Designing a minibinder against an (S)-ureidoglycine aminohydrolase cupin protein

The target is an (S)-ureidoglycine aminohydrolase cupin domain-containing protein from Actinomycetes, possibly one domain of it: MTDHLLAPNAVLQGADVALADNPLAPEDVVAGSPRSGIVSLAAVGDTEVGVWELGVGVVQDTEVDEAFVVLSGEATVDFADGTPSLELRAGSIGRLAAGARTTWTVRETLRKVYVA

The starting design is a 70-residue helical minibinder: QLYLKYFSEKAFEFYKKRFAKVGFSEEQAAILAEQIMLIEEEEGAGEAIRLFTKIRKNGLKDPDAKELLQ

Folding the sequences together gives this model.
């Protein structure tokens, strides 16, 4: 698999990007049988730009420092430390702190562009 | 009744805690959590999670919660 699908001075349609399987650890799946996919598109300076997807279900995660834009789907992100939950839908722009313990409740398969 | 034997404690506790946080009693929250898990098995994870989200948002006044708790 090539590491950089988005060349300089080019464009992709995020909804159409093929994703590689991103296996979920069984202990992180709280409910359902969601699948996750991910692909790195480009390195821009010190950051990676990629696409990530998570199917319908409830999944726990530990985050990295990232910003993202949701392309499609619906989900709630709960934080273990009591930080107010995020409600995500198409067009949502969000930020996640490194080390945050989250639970993603995905109602409609969520696809996002991330920068991390 | 196989699903009752293979009850997921992680899912149950997650749903129950979230229902309790929006005002349901511990008994009510437990009933609702079990119902969400049964709906997941009968109708699929999507339907269960949509119902969970709706009840969590609407709280004690949610008509489906009232029906499930009757």

The target's site joins a stretch from E27 through the V30–G32 loop to a strand surface bearing G57, V58, D78, T103, T105 and R107. The binder faces it mainly with helices 2 and 4. All structures and outcomes here come from computation, not measurement. Each design mutates the parent, meaning the best design so far, and is compared with it.

1. Problem: How does the starting design respond to E40A in helix 3 and I49F in helix 4? Solution: It is predicted to bind far worse, with no reliable placement on the target. In the parent, E40 hydrogen-bonds to the backbone of target G32, and I49 rests against target G57, V58 and R107. Alanine cannot make that bond and phenylalanine may be too bulky, so either could be responsible.

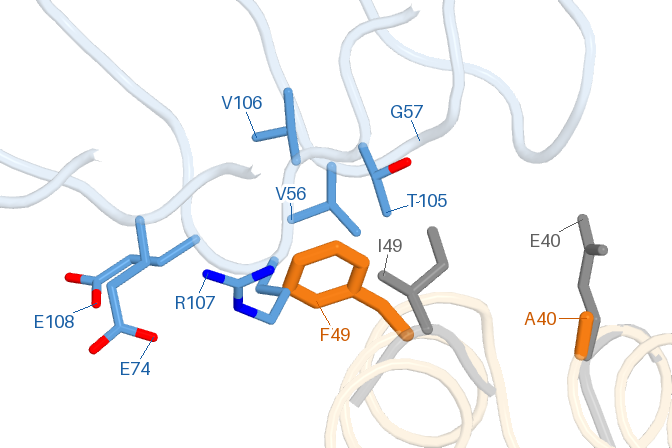
I49F and E40A, overlaid on the parent's pose near target G57, T105 and R107, with old side chains gray, new ones orange and target residues blue. Only one of the repeated predictions is pictured each time, with dashes for its possible hydrogen bonds; the description keeps to bonds found in a majority of the models.

2. Problem: What does K10E do in helix 2? Solution: The calculation disfavors it, and the pose becomes uncertain. K10 donates a hydrogen bond to the backbone of target E27 and lies against target V30. Glutamate cannot donate that bond, and the target's acidic E27 and D28 probably repel it.

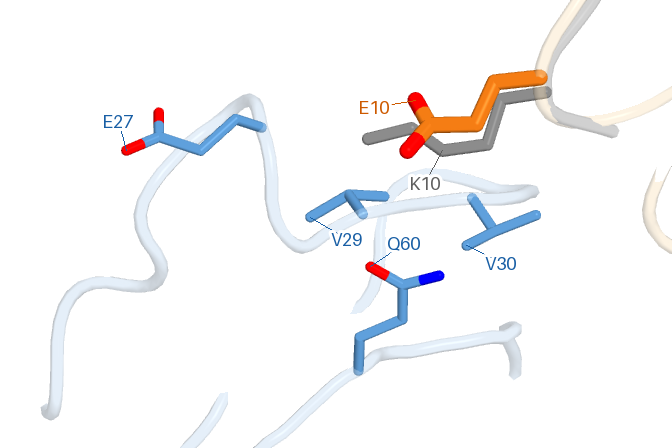
K10E beside target E27, V29, V30 and Q60.

3. Problem: What follows from E40M together with R56I in helix 4? Solution: The design is far inferior by the score and has no dependable pose. Neither hydrophobic replacement can reproduce the parent's polar links: E40's bond to target G32 and R56's salt bridge to target D78.

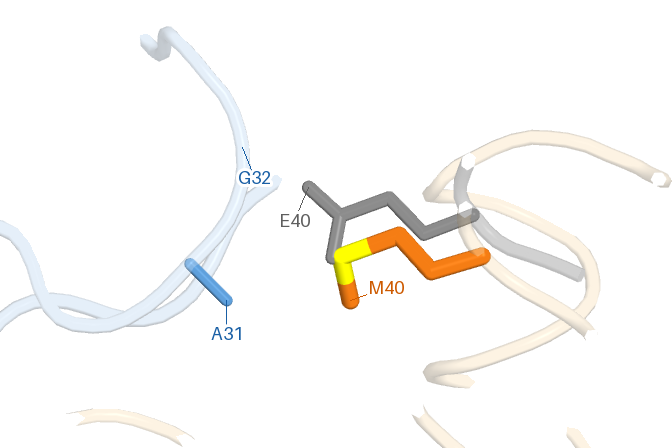
E40M beside target A31 and G32.

4. Problem: How do L51A and T53S, both in helix 4, fare? Solution: The design is predicted to bind better and becomes the parent. Position 51 has no lasting contact with the target before or after. S53 hydrogen-bonds to and rests against target R107 as threonine did, so the hydroxyl appears sufficient. These contacts do not explain the gain.

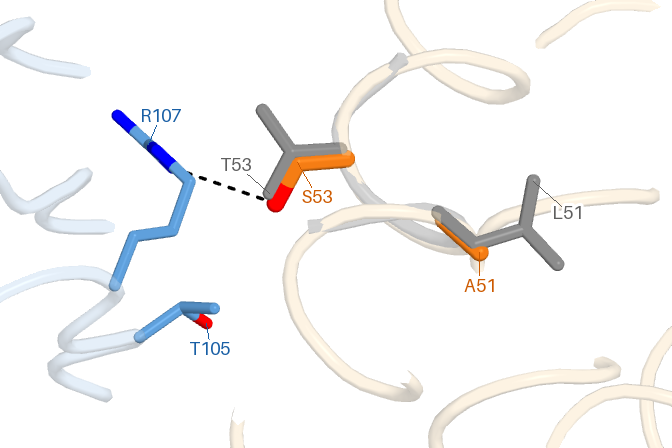
T53S and L51A, with target T105 and R107.

5. Problem: What about S8K, in the loop before helix 2? Solution: It is inferior by the score. Serine grazes target V30, whereas lysine makes no persistent contact. A long, flexible side chain may have little to hold here.

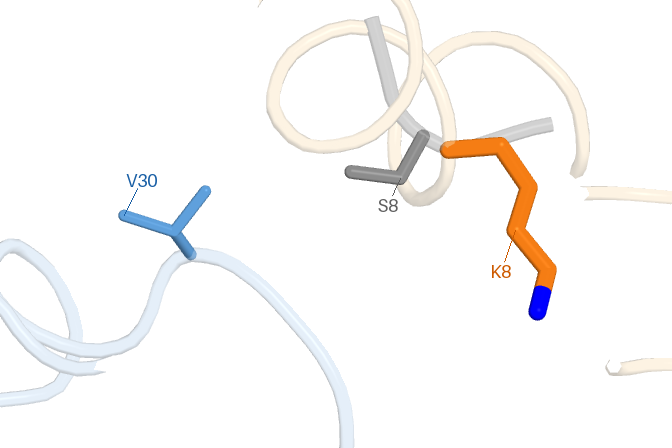
S8K near target V30.

6. Problem: How does F14P in helix 2 combine with E40F? Solution: The calculation strongly disfavors the pair and finds no trustworthy pose. F14 covers target V30, V58 and T103, while E40 only brushes target G32 in this parent. Proline removes the ring and tends to break helices, a plausible cause, though E40F may contribute.

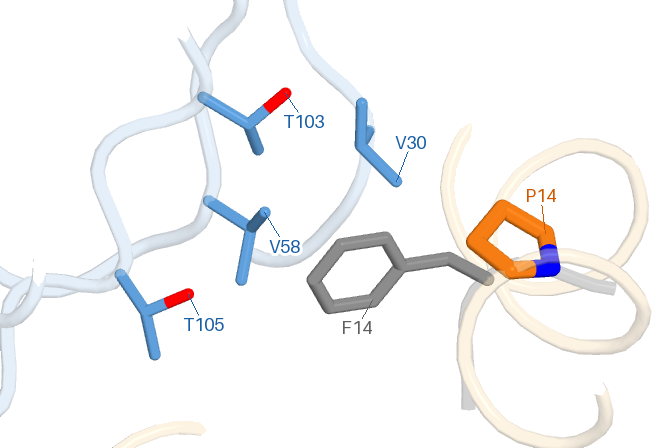
F14P, overlaid on the parent's pose near target V30, V58 and T103.

7. Problem: What happens with S8N plus A45I in helix 4? Solution: This design is predicted to bind far better and becomes the parent. Where serine grazed target V30, N8 hydrogen-bonds to its backbone. Where alanine grazed target G32, I45 presses against both A31 and G32. An amide suits exposed backbone and isoleucine can cover small residues, so both may help.

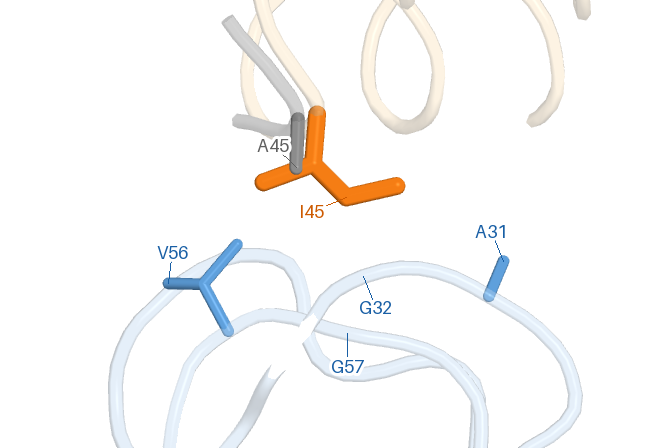
A45I beside target A31, G32, V56 and G57.

8. Problem: How does the new parent take E40I and I49M? Solution: The result is far inferior by the score, without a credible pose. E40 lies at the fringe of target A31 and G32, and I49 sits on target G57, V58 and R107. Flexible methionine may fit less well than branched isoleucine, but E40 is again mutated too.

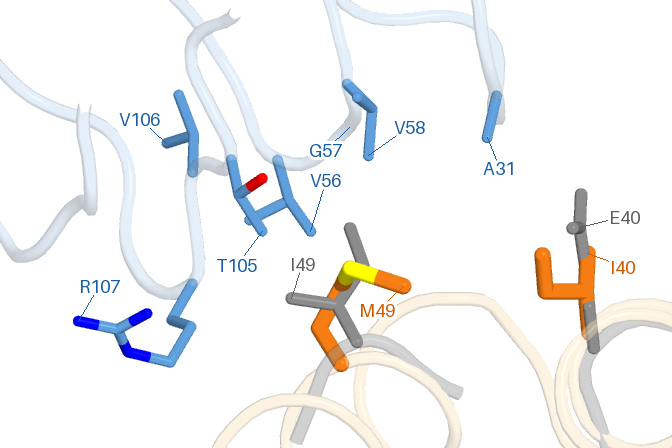
I49M and E40I, overlaid on the parent's pose near target A31, G57, V58 and R107.

9. Problem: What comes of N8T with A11H in helix 2? Solution: Predicted binding is far worse. T8 loses asparagine's bond to target V30. H11 trades alanine's close fit against V30 for hydrogen bonds to the target backbone at V30 and G32 and contact with A31. Meanwhile binder R18 stops packing against target D78. New hydrogen bonds need not repay what is lost around them.

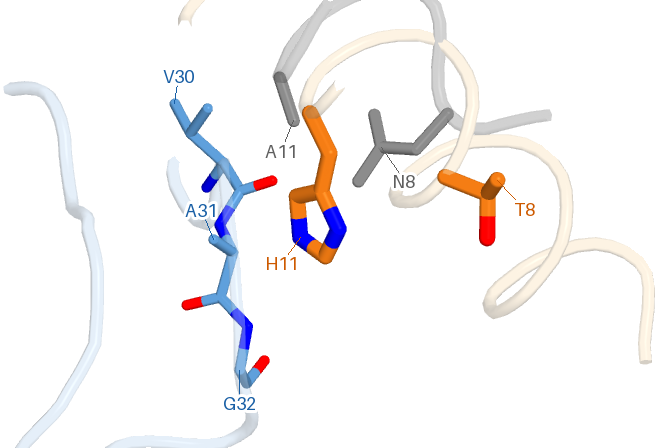
A11H and N8T beside target V30, A31 and G32.

10. Problem: What is the effect of E40K with R50Y in helix 4? Solution: The pair is strongly disfavored by the calculation. E40's light touch on target A31 and G32 disappears, as does R50's on target R107, and the binder shifts. Such slight contacts hardly explain the loss; the original charges may help hold the binder's shape.

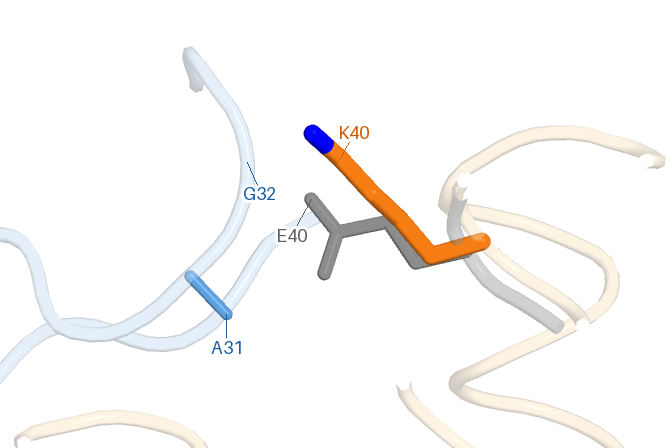
E40K near target A31 and G32.

11. Problem: How do Y15R in helix 2 and E40Q perform? Solution: By the score they are far inferior, and no pose is reliable. Y15 only skims target A31 and V58, and E40 skims target A31 and G32. Glutamine keeps glutamate's shape, so the lost charge, the lost tyrosine ring or both may matter, perhaps within the binder's fold.

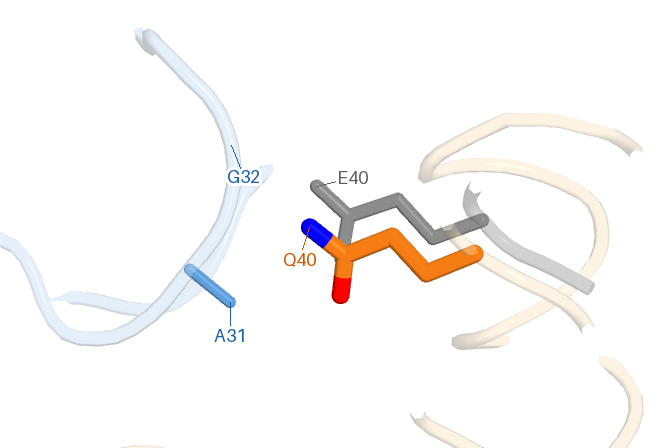
E40Q near target A31 and G32.

12. Problem: What does F52T do in helix 4? Solution: The design is predicted to bind far worse. F52 lies against target T105, which threonine does not reach. Binder A11 and R18 lose their packing against target V30 and D78, and binder S53 loses its bond to target R107. New contacts from binder E40 to target G32 and binder I45 to target V56 do not compensate. The ring probably helps seat the whole interface.

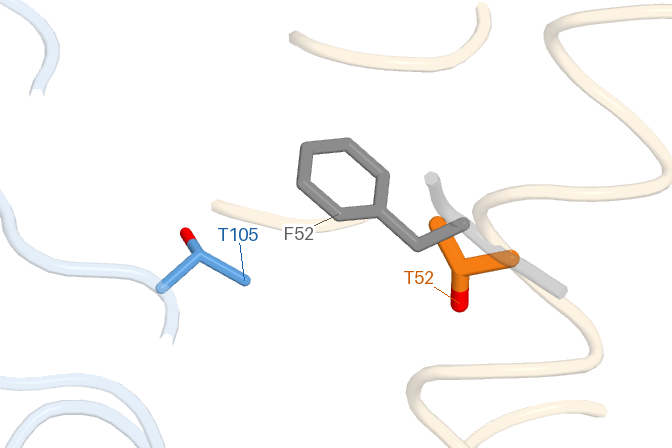
F52T near target T105.

13. Problem: How does R18T in helix 2 fare alongside R56F? Solution: The calculation disfavors this design. Both arginines form salt bridges with target D78 in the parent. T18 makes no lasting contact, and F56 merely grazes target T76, D78 and S85. Leaving that carboxylate without a positive partner is a likely cost.

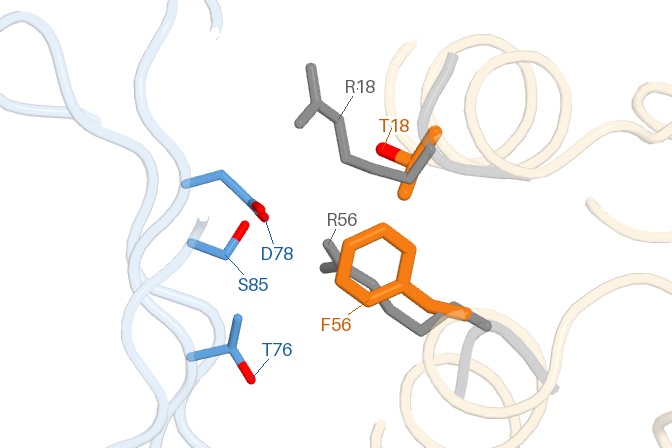
R56F and R18T near target T76, D78 and S85.

14. Problem: What results from A11L with I49Y? Solution: The design is far inferior by the score and cannot be placed with confidence. A11 fits against target V30, and I49 against target G57, V58 and R107. Both replacements are larger, and either could crowd the surfaces apart.

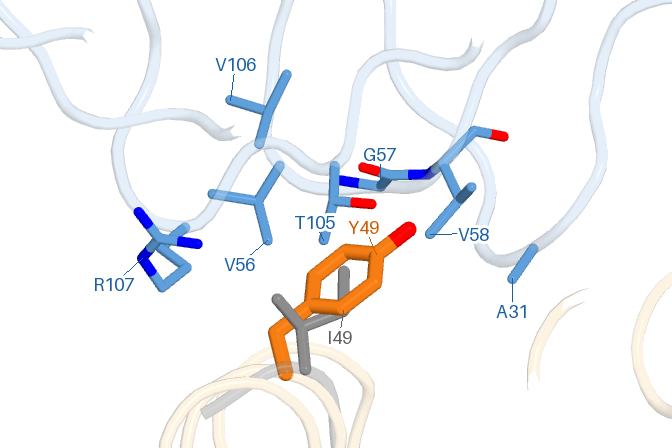
I49Y, overlaid on the parent's pose near target G57, V58 and R107.

15. Problem: What do K10L and F14Y do together? Solution: They are predicted to bind worse. L10 keeps contact with target V30 but loses the bond to target E27. Y14 keeps target V58 and T103, adds V30 and hydrogen-bonds to D78, which phenylalanine only leaned on. Binder I49 also reaches target V56. The lost lysine bond may outweigh these additions, or the tyrosine hydroxyl may itself be costly.

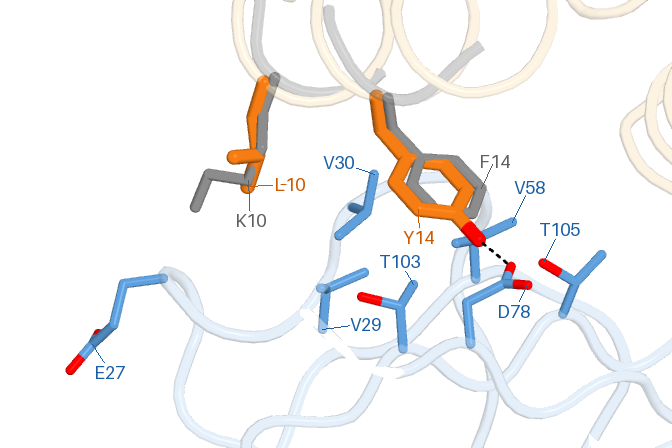
F14Y and K10L near target E27, V30, V58, D78 and T103.

16. Problem: How does R18I fare alone? Solution: It is favored by the calculation and becomes the parent. Arginine's packing and salt bridge with target D78 give way to a glancing touch. The contacts do not explain the gain, but binder R56 still pairs with D78, so a second arginine may be unnecessary.

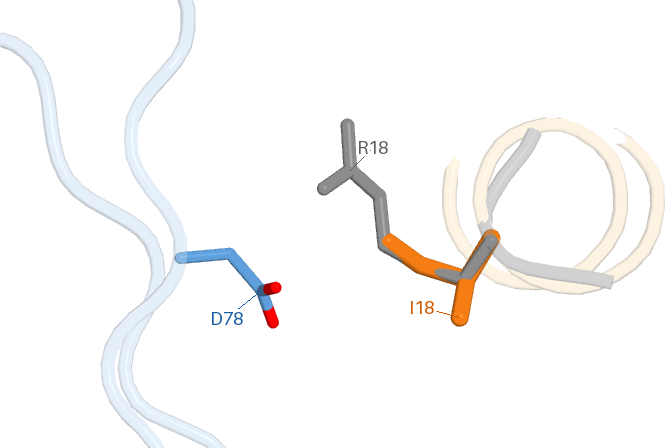
R18I near target D78.

17. Problem: What happens when A11S accompanies F14Y? Solution: Predicted binding is far worse. S11 hydrogen-bonds to the backbone of target V30 instead of packing against it, and binder N8 loses its own bond there, suggesting competition. Y14 keeps target V58 and T103 but exchanges D78 for V30, and binder R56 gains a bond to target S85. Neither mutation can be singled out.

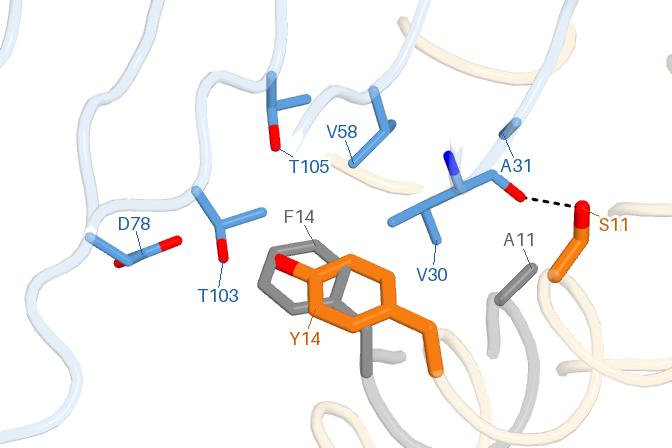
F14Y and A11S near target V30, V58, D78 and T103.

18. Problem: How does A11L fare with F14Q? Solution: The pair is far inferior by the score, with no convincing pose. Leucine may overfill alanine's space beside target V30, while glutamine replaces the ring on target V58, D78 and T103 with a flexible polar chain.

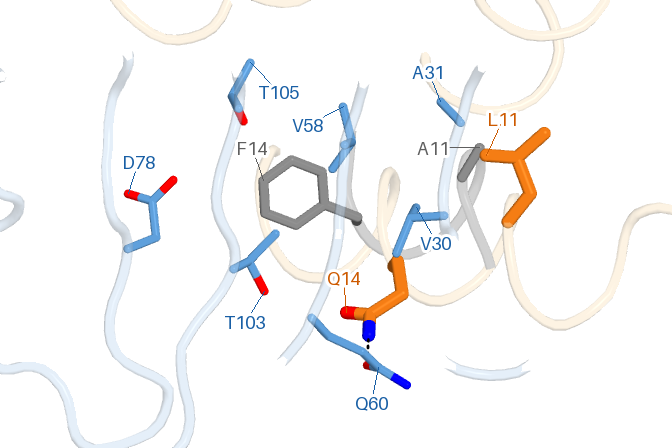
F14Q and A11L near target V30, V58, D78 and T103.

19. Problem: What does F14S do alone? Solution: The calculation disfavors it. Phenylalanine's broad contact with target V58, D78 and T103 shrinks to light touches on V30 and T103. Binder I18 settles against target D78 and binder R56 bonds to target S85, but these apparently cannot replace the ring.

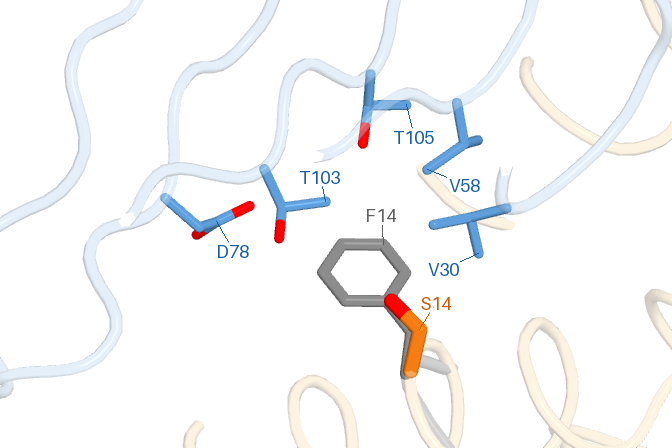
F14S near target V30, V58, D78 and T103.

Design 16 is the best overall, carrying S8N, R18I, A45I, L51A and T53S. It has a confidently modelled interface and is predicted to bind far better than the start: QLYLKYFNEKAFEFYKKIFAKVGFSEEQAAILAEQIMLIEEEEGIGEAIRAFSKIRKNGLKDPDAKELLQ

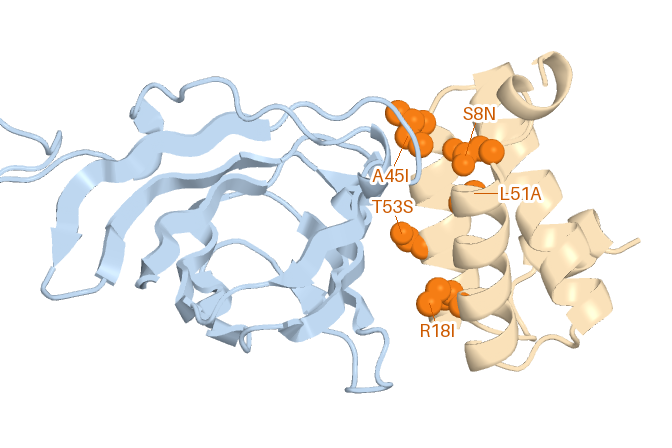
The final complex, with the target pale blue, the binder pale orange and side chains that differ from the start as orange spheres.

At the target's E27–G32 stretch, the predictions favor hydrogen-bond donors to the backbone, binder N8 and K10, alongside small A11 and hydrophobic I45. Across the target's strands they favor aromatic F14 over V58 and T103, aromatic F52 over T105, and branched I49 over G57, V58 and R107. Binder S53 supplies a hydroxyl for target R107, and binder R56 a positive charge for target D78, with isoleucine preferred to a second arginine at 18.

The calculations argue against lysine at binder position 8, glutamate at 10, and small replacements for the rings at 14 and 52. Every design altering A11, E40 or I49 is strongly disfavored, so these are best kept, although none is tested alone. Additional hydrogen bonds are not reliably favored when existing contacts are lost along the way.